User: How can an antibody cover a surface where greasy side chains lie among charged ones, without burying a charge that has no partner? The target is the IRS-type PTB domain of human Docking protein 2.

Target sequence: PHKEFAVTMRPTEASERCHLRGSYTLRAGESALELWGGPEPGTQLYDWPYRFLRRFGRDKVTFSFEAGRRCVSGEGNFEFETRQGNEIFLALEEAISAQKNAAPAT

Starting Fv: VH: QVQLVQSGAEVKKPGASVKVSCKAFGYGFTSQHLHWVRQAPGQGLEWVGWIHLVLDPTNYAQKFQGRVTMTRDTSISTAYMELSRLRSDDTAVYYCARLLSDDMAFAIWGQGTMVTVSS VL: DIQMTQSPSSVSASVGDRVTIACRASESIDDDLNWYQQRPGKAPQLLIYAADNLHSGVPSRFSGSGSGTDFTLTINSLQPEDFATYYCQQYDGNSYTFGGGTKLEIK

Structure prediction before any mutation:
């Protein structure tokens, strides 16, 4: 049910710290942006809860986000090569909006 | 359901090293970060650090930088924590634990490994 | 690092009593606060995550509340199996800090 996007990691200080290199799948989950891939297909490697993300960016050939310091990845910029940056951005906006509209009944 | 089984108790002299293992059994979705938490006798819980089981980056609590090394062997689903230059205040039960990805809480714990450091 | 202060350090109570345990963070942690139960000789077990959500299988007599810096664990109608030590724990992604614990003893 969630959109998935094939992406290639661009080196940043944050991605190198996480040992992230090569191609992955980004997925806009219900509460977090998810990174999938690795040696076994279908392995979730990281997630970034939306509440801990600072901002998103994109252009014709990239998508990026800035993780806040409470992310398990640690803070910093994560950049991906993709021609689907607008689609990723829209999927994330939709997921964030859906999360706010379905706020917990605590 | 994932279960974590740890290696047996260890008795060490000051200055030695200890290596504790944590083997995963079963199936189910869990965070790829495996954490280590220790508890000295009669004391509270203290976070030691984590290792990413797939990609192998590590994050150690400041107190343990330079003395702890965390590794894993994916072929046997086992993680390790090695603590060097042991001293008597390292005497503790050492637990491995994993988070559920959604709630960021330690829902899966190993049974603990008692490490005793005495001269 | 964020410091977690639990109070009281111990409490004596009887079966059937209502017990409240407090946990305070040195800075706001929103609702990113977990509670654990540890019986003697056992590993900790998750009770409550994100301040007020019961973990699967936890009896409804346990409840959590709070946000920001002040959090409370409440046990209604204490049972014999509830005599244990309780820890709060904050999540930061880069470090994990536990409270000092509250030992709940039978009166």
């Amino acid at each position: 049910p969630h959109k998935e996007f094939a992406v290639t990691m661009r080196p940043t200080e944050a991605s190198e710290r996480c040992h992230l290199r090569g191609s992955y799948t980004l997925r806009a989950g219900e509460s977090a942006l998810e990174l999938w891939g690795g040696p076994e297909p279908g392995t979730q490697l990281y997630d970034w809860p939306y509440r801990f993300l600072r901002r998103f960016g994109r252009d014709k050939v990239t998508f990026s986000f800035e993780a806040g310091r409470r992310c398990v990845s640690g803070e910093g910029n994560f950049e991906f090569e993709t021609r689907q940056g607008n689609e990723i951005f829209l999927a994330l906006e939709e997921a964030i909006s859906a999360q706010k509209n379905a706020a917990p009944a605590t | 359901q994932v279960q974590l089984v740890q290696s047996g108790a260890e008795v060490k002299k000051p200055g030695a090293s200890v290596k504790v293992s944590c083997k995963a059994f079963g199936y189910g979705f869990t965070s790829q970060h495996l954490h280590w938490v220790r508890q000295a006798p009669g004391q509270g819980l203290e976070w030691v650090g984590w290792i990413h089981l797939v990609l192998d980056p590590t994050n150690y609590a400041q107190k343990f930088q330079g003395r702890v090394t965390m590794t894993r062997d994916t072929s046997i689903s086992t993680a390790y924590m090695e603590l060097s230059r042991l001293r008597s205040d390292d005497t503790a039960v050492y637990y491995c634990a994993r988070l559920l990805s959604d709630d960021m809480a330690f829902a899966i714990w190993g049974q603990g490994t008692m490490v005793t450091v005495s001269s | 690092d964020i410091q977690m202060t639990q109070s009281p350090s111990s409490v004596s109570a009887s079966v059937g009593d209502r017990v409240t345990i407090a946990c305070r963070a040195s800075e706001s942690i929103d609702d990113d606060l977990n509670w654990y139960q540890q019986r003697p000789g056992k590993a900790p077990q998750l009770l409550i995550y994100a301040a007020d959500n019961l973990h699967s299988g936890v009896p409804s007599r346990f409840s959590g509340s709070g946000s920001g810096t002040d959090f409370t664990l409440t046990i209604n109608s204490l049972q014999p199996e509830d005599f244990a030590t309780y820890y709060c724990q904050q999540y930061d992604g880069n470090s994990y800090t536990f409270g000092g614990g509250t030992k709940l003893e039978i009166k």

Model: In general, it must match shape and polarity together. Every structure and binding effect here comes from computation, with nothing measured. H: and L: mark the antibody's heavy and light chains, and unprefixed residues are the target's. Numbering runs sequentially along each chain. Each trial builds on the best design so far, the reference.

User: What does L:G93V do?

Model: It ranks about the same and is not kept. In CDR-L3, glycine only grazes Arg70, Cys71 and Val72. Valine rests against the latter two, without a predicted benefit.

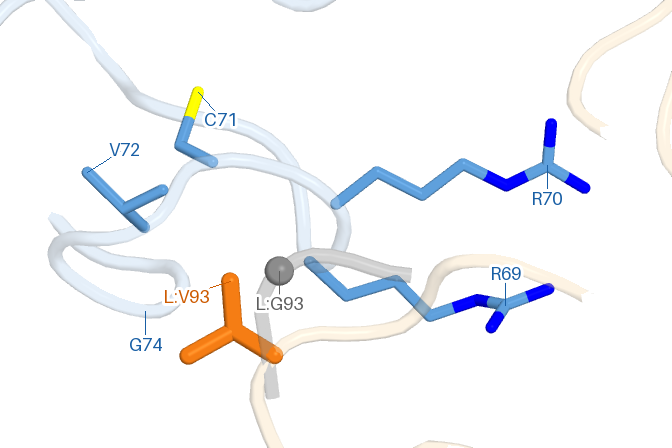
L:G93V near Arg70, Cys71 and Val72, with the old residue gray, the new one orange and the target's residues blue. In every panel, a dashed line is a polar contact in that particular model; the text goes by what most predictions agree on, which may be fewer bonds.

User: And H:Q32L, H:P57N, L:G93V and L:N94Q together?

Model: Predicted binding is essentially unchanged, so the reference stays. In CDR-H2, H:Asn57 keeps proline's contact with Cys18 and His19, adding hydrogen bonds to Tyr46 and the Arg17 backbone. L:Val93 meets Cys71, Val72 and Gly74, while the other two positions remain peripheral. The pose shifts and H:His52 loses its packing against Leu45, perhaps offsetting the gains.

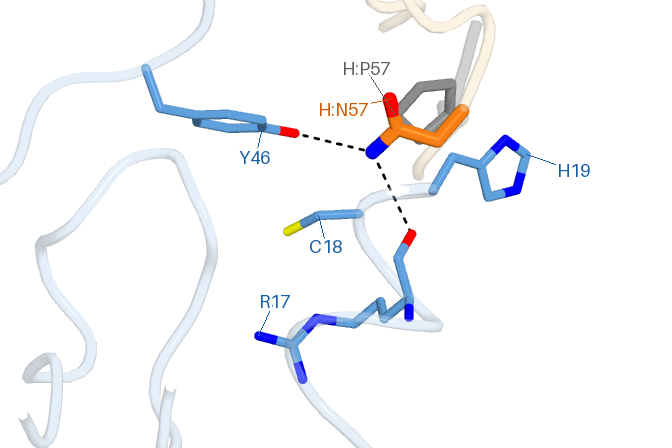
H:P57N beside Arg17, Cys18, His19 and Tyr46.

User: What about H:L99I, H:D103L, H:M104L and L:G93P?

Model: This set is predicted to boost binding and becomes the reference. In CDR-H3, H:Met104 only brushes Pro49, whereas H:Leu104 lies against Phe52 and Arg70. Leucine plausibly suits the aromatic ring and arginine's hydrocarbon stem. The other new residues touch the target lightly. Elsewhere, L:Asp30 gains a salt bridge to Arg69, and L:Tyr91 a hydrogen bond to the Arg70 backbone. No single substitution can take the credit.

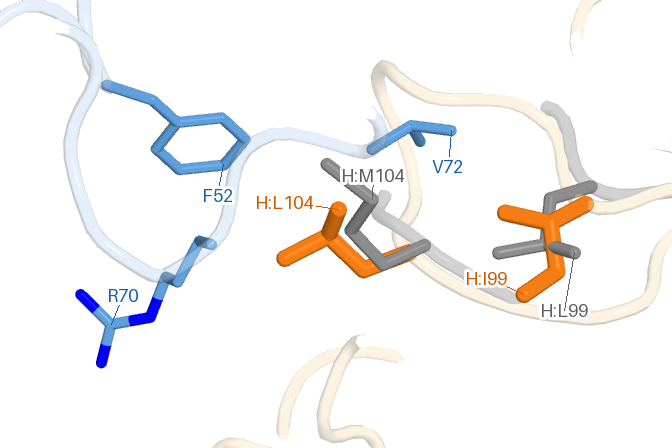
H:M104L and H:L99I near Phe52, Arg70 and Val72, with the old binder laid onto the new pose.

User: How does H:D56G fare?

Model: It ranks level with the reference and is set aside. This CDR-H2 position loses its hydrogen bond to His19, while H:Ser31 gains bonds to the backbone of Gln44 and Leu45. The lost bond seems either minor or compensated.

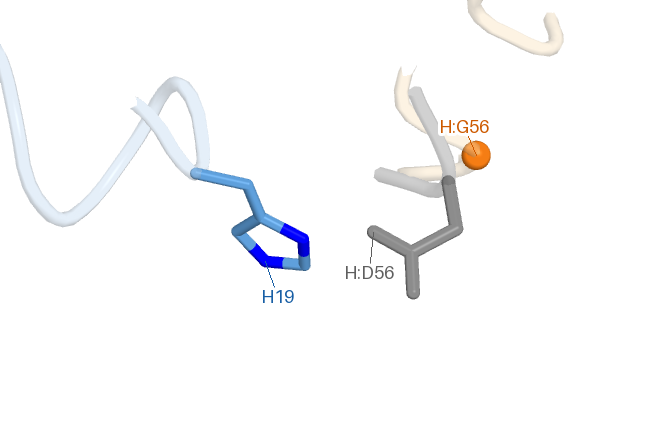
H:D56G beside His19.

User: And H:D56N?

Model: Predicted binding again holds steady, and aspartate stays. The neutral amide only skims His19, further suggesting that aspartate's hydrogen bond, like its charge, is dispensable.

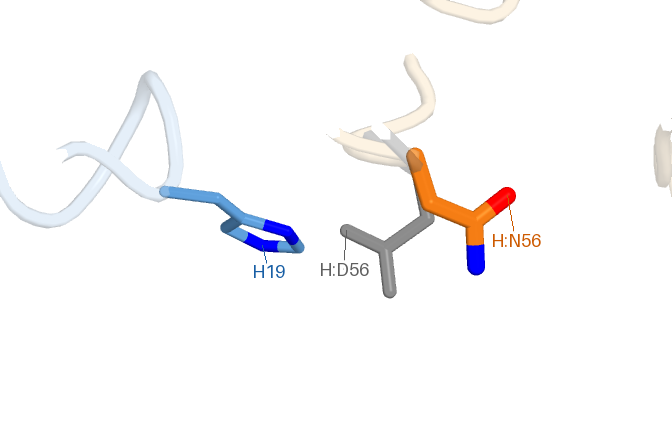
H:D56N beside His19.

User: What happens with H:P57Y?

Model: It gives a poorer predicted binder and is dropped. Proline leans on His19; tyrosine covers Cys18 too and hydrogen-bonds to Tyr46 and the Cys18 backbone. However, packing is lost between H:Val54 and Thr43, H:Leu55 and Leu20, and L:Asp32 and Arg70. The large ring may win its contacts at the expense of the wider fit.

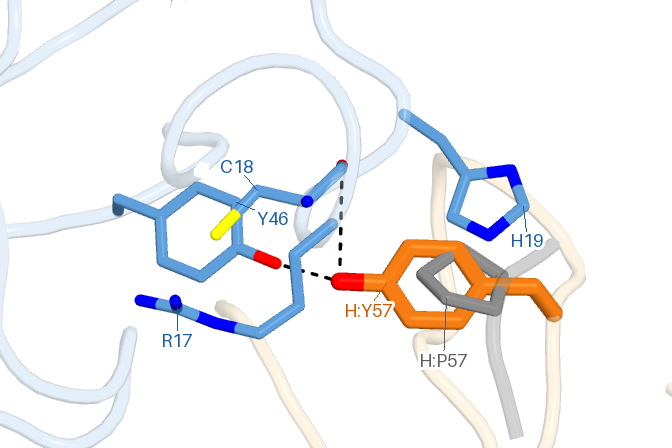
H:P57Y with Arg17, Cys18, His19 and Tyr46.

User: What of H:P57K, H:L103M, H:L104M and L:P93Y?

Model: They rank far worse and are discarded. L:Tyr93 reaches Arg17 and the stretch from Val72 to Gly74, where proline makes only glancing contacts nearby. H:Lys57 still meets His19, and H:Met103 remains marginal. But H:Met104 trades Phe52 for Val72, and the salt bridge from L:Asp30 to Arg69 disappears. These losses may matter, though the blame cannot be divided.

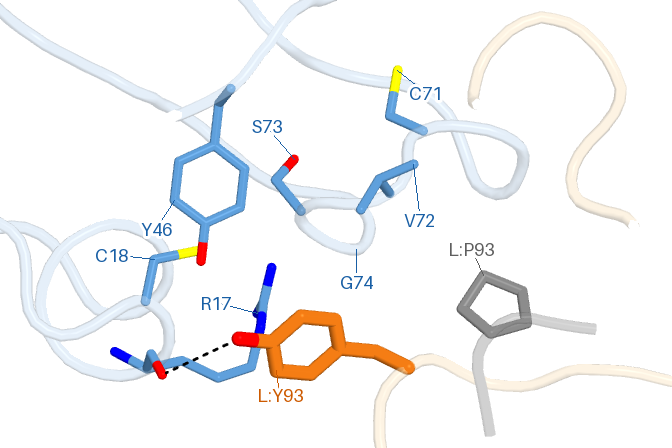
L:P93Y near Arg17, Val72, Ser73 and Gly74.

User: And H:L104M alone?

Model: It is predicted to diminish binding, so leucine stays. Methionine retains Phe52 and Arg70 and adds Cys71 and Val72, so the contacts do not explain the decline. Its more flexible chain might cost more to immobilize.

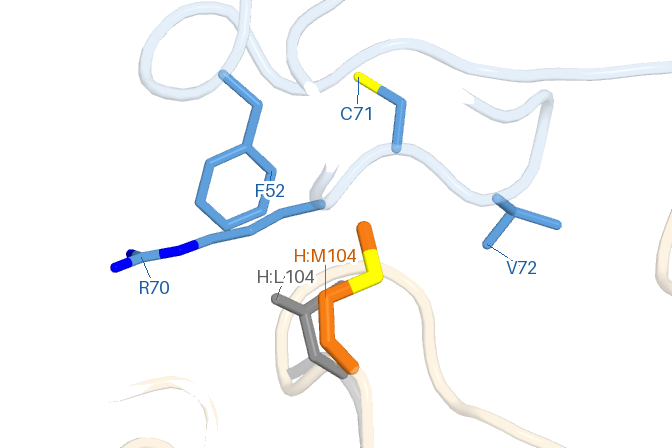
H:L104M among Phe52, Arg70, Cys71 and Val72.

User: How do H:Q32N, H:D56G, L:D30I and L:P93K do?

Model: They probably rank worse, and the reference stands. In a shifted pose, H:Asn32 bonds to the backbone of Gln44 and Leu45, replacing glutamine's bond to Asp47. H:Gly56 and L:Lys93 find no lasting partner. L:Ile30 touches Arg69 but cannot form aspartate's salt bridges to Arg69 and Arg70. L:Asp31 also loses its bridge to Arg70, and H:Leu104 leaves Phe52. Reduced charge pairing is a plausible cause, but is not isolated.

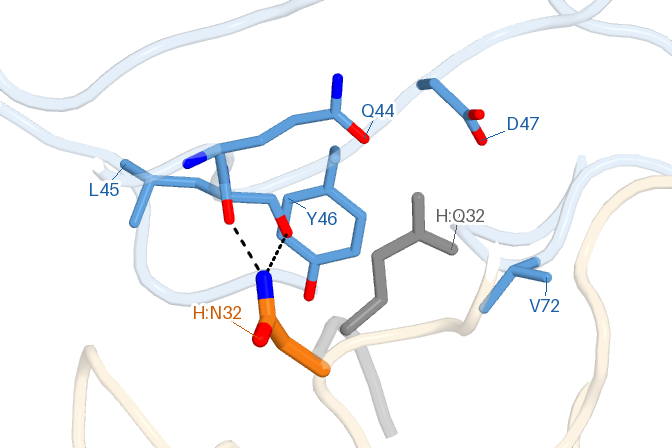
H:Q32N near Gln44, Leu45, Tyr46 and Asp47.

User: What does H:Q32P do?

Model: It yields a better predicted binder, the new reference. This CDR-H1 position gives up its hydrogen bond to Asp47 and nestles against Tyr46 and Val72. Nearby, H:Phe29 settles onto Gln44, Tyr46 and Asp47. Proline's nonpolar ring likely suits this patch, and its rigidity may help position the phenylalanine.

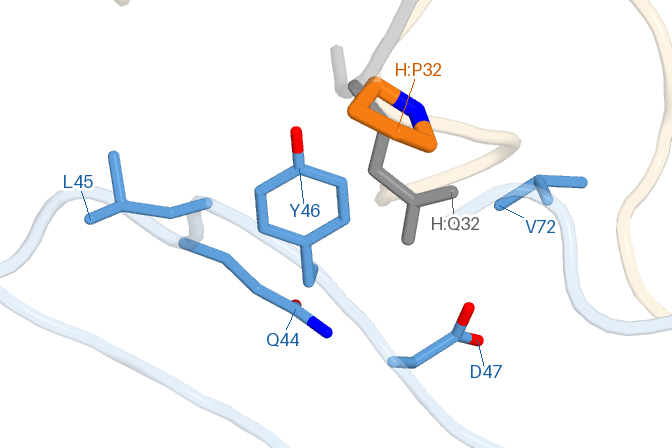
H:Q32P with Gln44, Tyr46, Asp47 and Val72.

User: And H:L104I?

Model: It ranks slightly better and is carried forward. Isoleucine contacts Phe52 and Arg70 just as leucine does. Branching nearer the backbone may fit a little more comfortably, but the contacts show no reason.

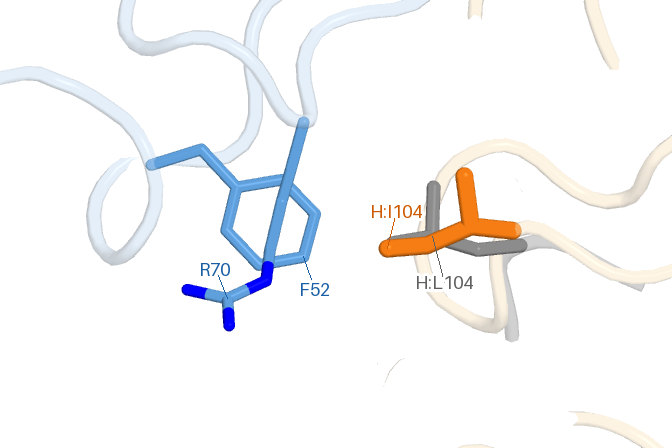
H:L104I beside Phe52 and Arg70.

User: What about H:D56W?

Model: It is predicted to diminish binding greatly and is rejected. Aspartate now rests against His19, which tryptophan scarcely reaches. The pose moves, and H:Phe29 leaves Leu45, Tyr46 and Asp47 for Glu34 and Trp36. Since glycine and asparagine are tolerated here, bulk is a likelier cause than lost charge.

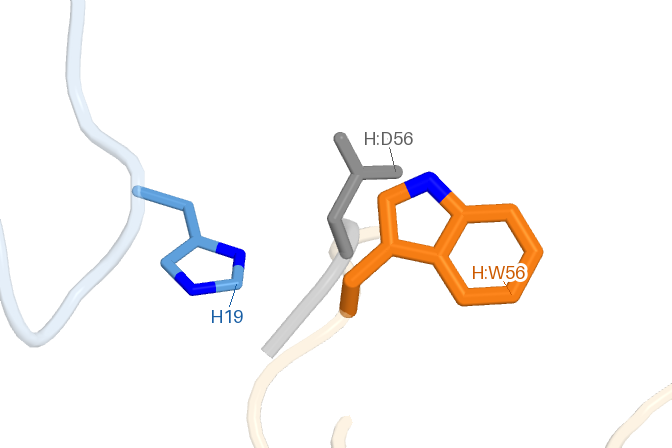
H:D56W beside His19.

User: How about H:D56G, H:I99L, H:I104A and L:D92S?

Model: The ranking hardly moves, so none is kept. H:Gly56 loses His19, H:Leu99 still only brushes Val72, and L:Ser92 hydrogen-bonds to Arg69 where aspartate has no steady partner. H:Ala104, though small, still lies against Phe52 and Arg70. Its companions could be masking a cost.

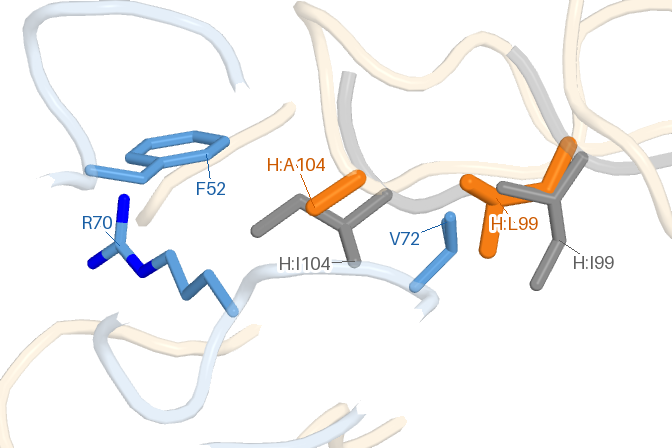
H:I104A and H:I99L near Phe52, Arg70 and Val72.

User: And H:I104G?

Model: It ranks worse, so isoleucine remains. Glycine loses Phe52 and only grazes Arg70, despite new hydrogen bonds elsewhere. Removing the side chain probably leaves this patch uncovered and may loosen the loop.

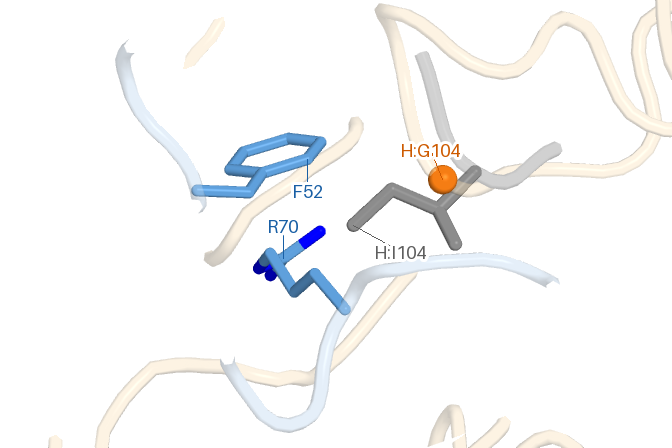
H:I104G beside Phe52 and Arg70.

User: Which design is best overall, and what does this target want?

Model: The best carries H:Q32P, H:L99I, H:D103L, H:M104I and L:G93P. It ranks far better than the start, and its interface is predicted with confidence.

Final Fv: VH: QVQLVQSGAEVKKPGASVKVSCKAFGYGFTSPHLHWVRQAPGQGLEWVGWIHLVLDPTNYAQKFQGRVTMTRDTSISTAYMELSRLRSDDTAVYYCARILSDLIAFAIWGQGTMVTVSS VL: DIQMTQSPSSVSASVGDRVTIACRASESIDDDLNWYQQRPGKAPQLLIYAADNLHSGVPSRFSGSGSGTDFTLTINSLQPEDFATYYCQQYDPNSYTFGGGTKLEIK

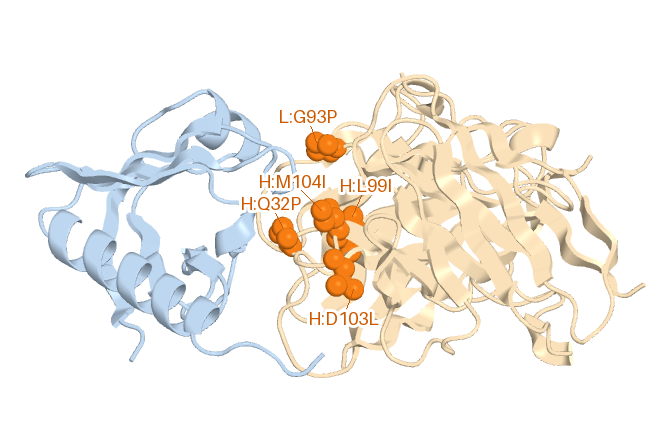
The final complex, with the target pale blue, the binder pale orange and side chains that differ from the start as orange spheres.

The predictions favor compact nonpolar side chains at two positions: H:Pro32 against Tyr46 and Val72, with H:Phe29 alongside, and a branched residue, preferably H:Ile104, against Phe52 and Arg70. At the latter, methionine and glycine rank worse, while alanine is tolerated in one combination.

In the favored model, H:His52, H:Val54 and H:Leu55 surround Leu45, and the acidic L:Asp30, L:Asp31 and L:Asp32 pair with the basic patch of Arg69 and Arg70. These look worth preserving, although no trial tests them singly.

Near His19, the predictions favor modest size, as in H:Asp56 and H:Pro57, and argue against large aromatics. Extra contacts alone do not promise better predicted binding, especially when existing packing or salt bridges are given up for them.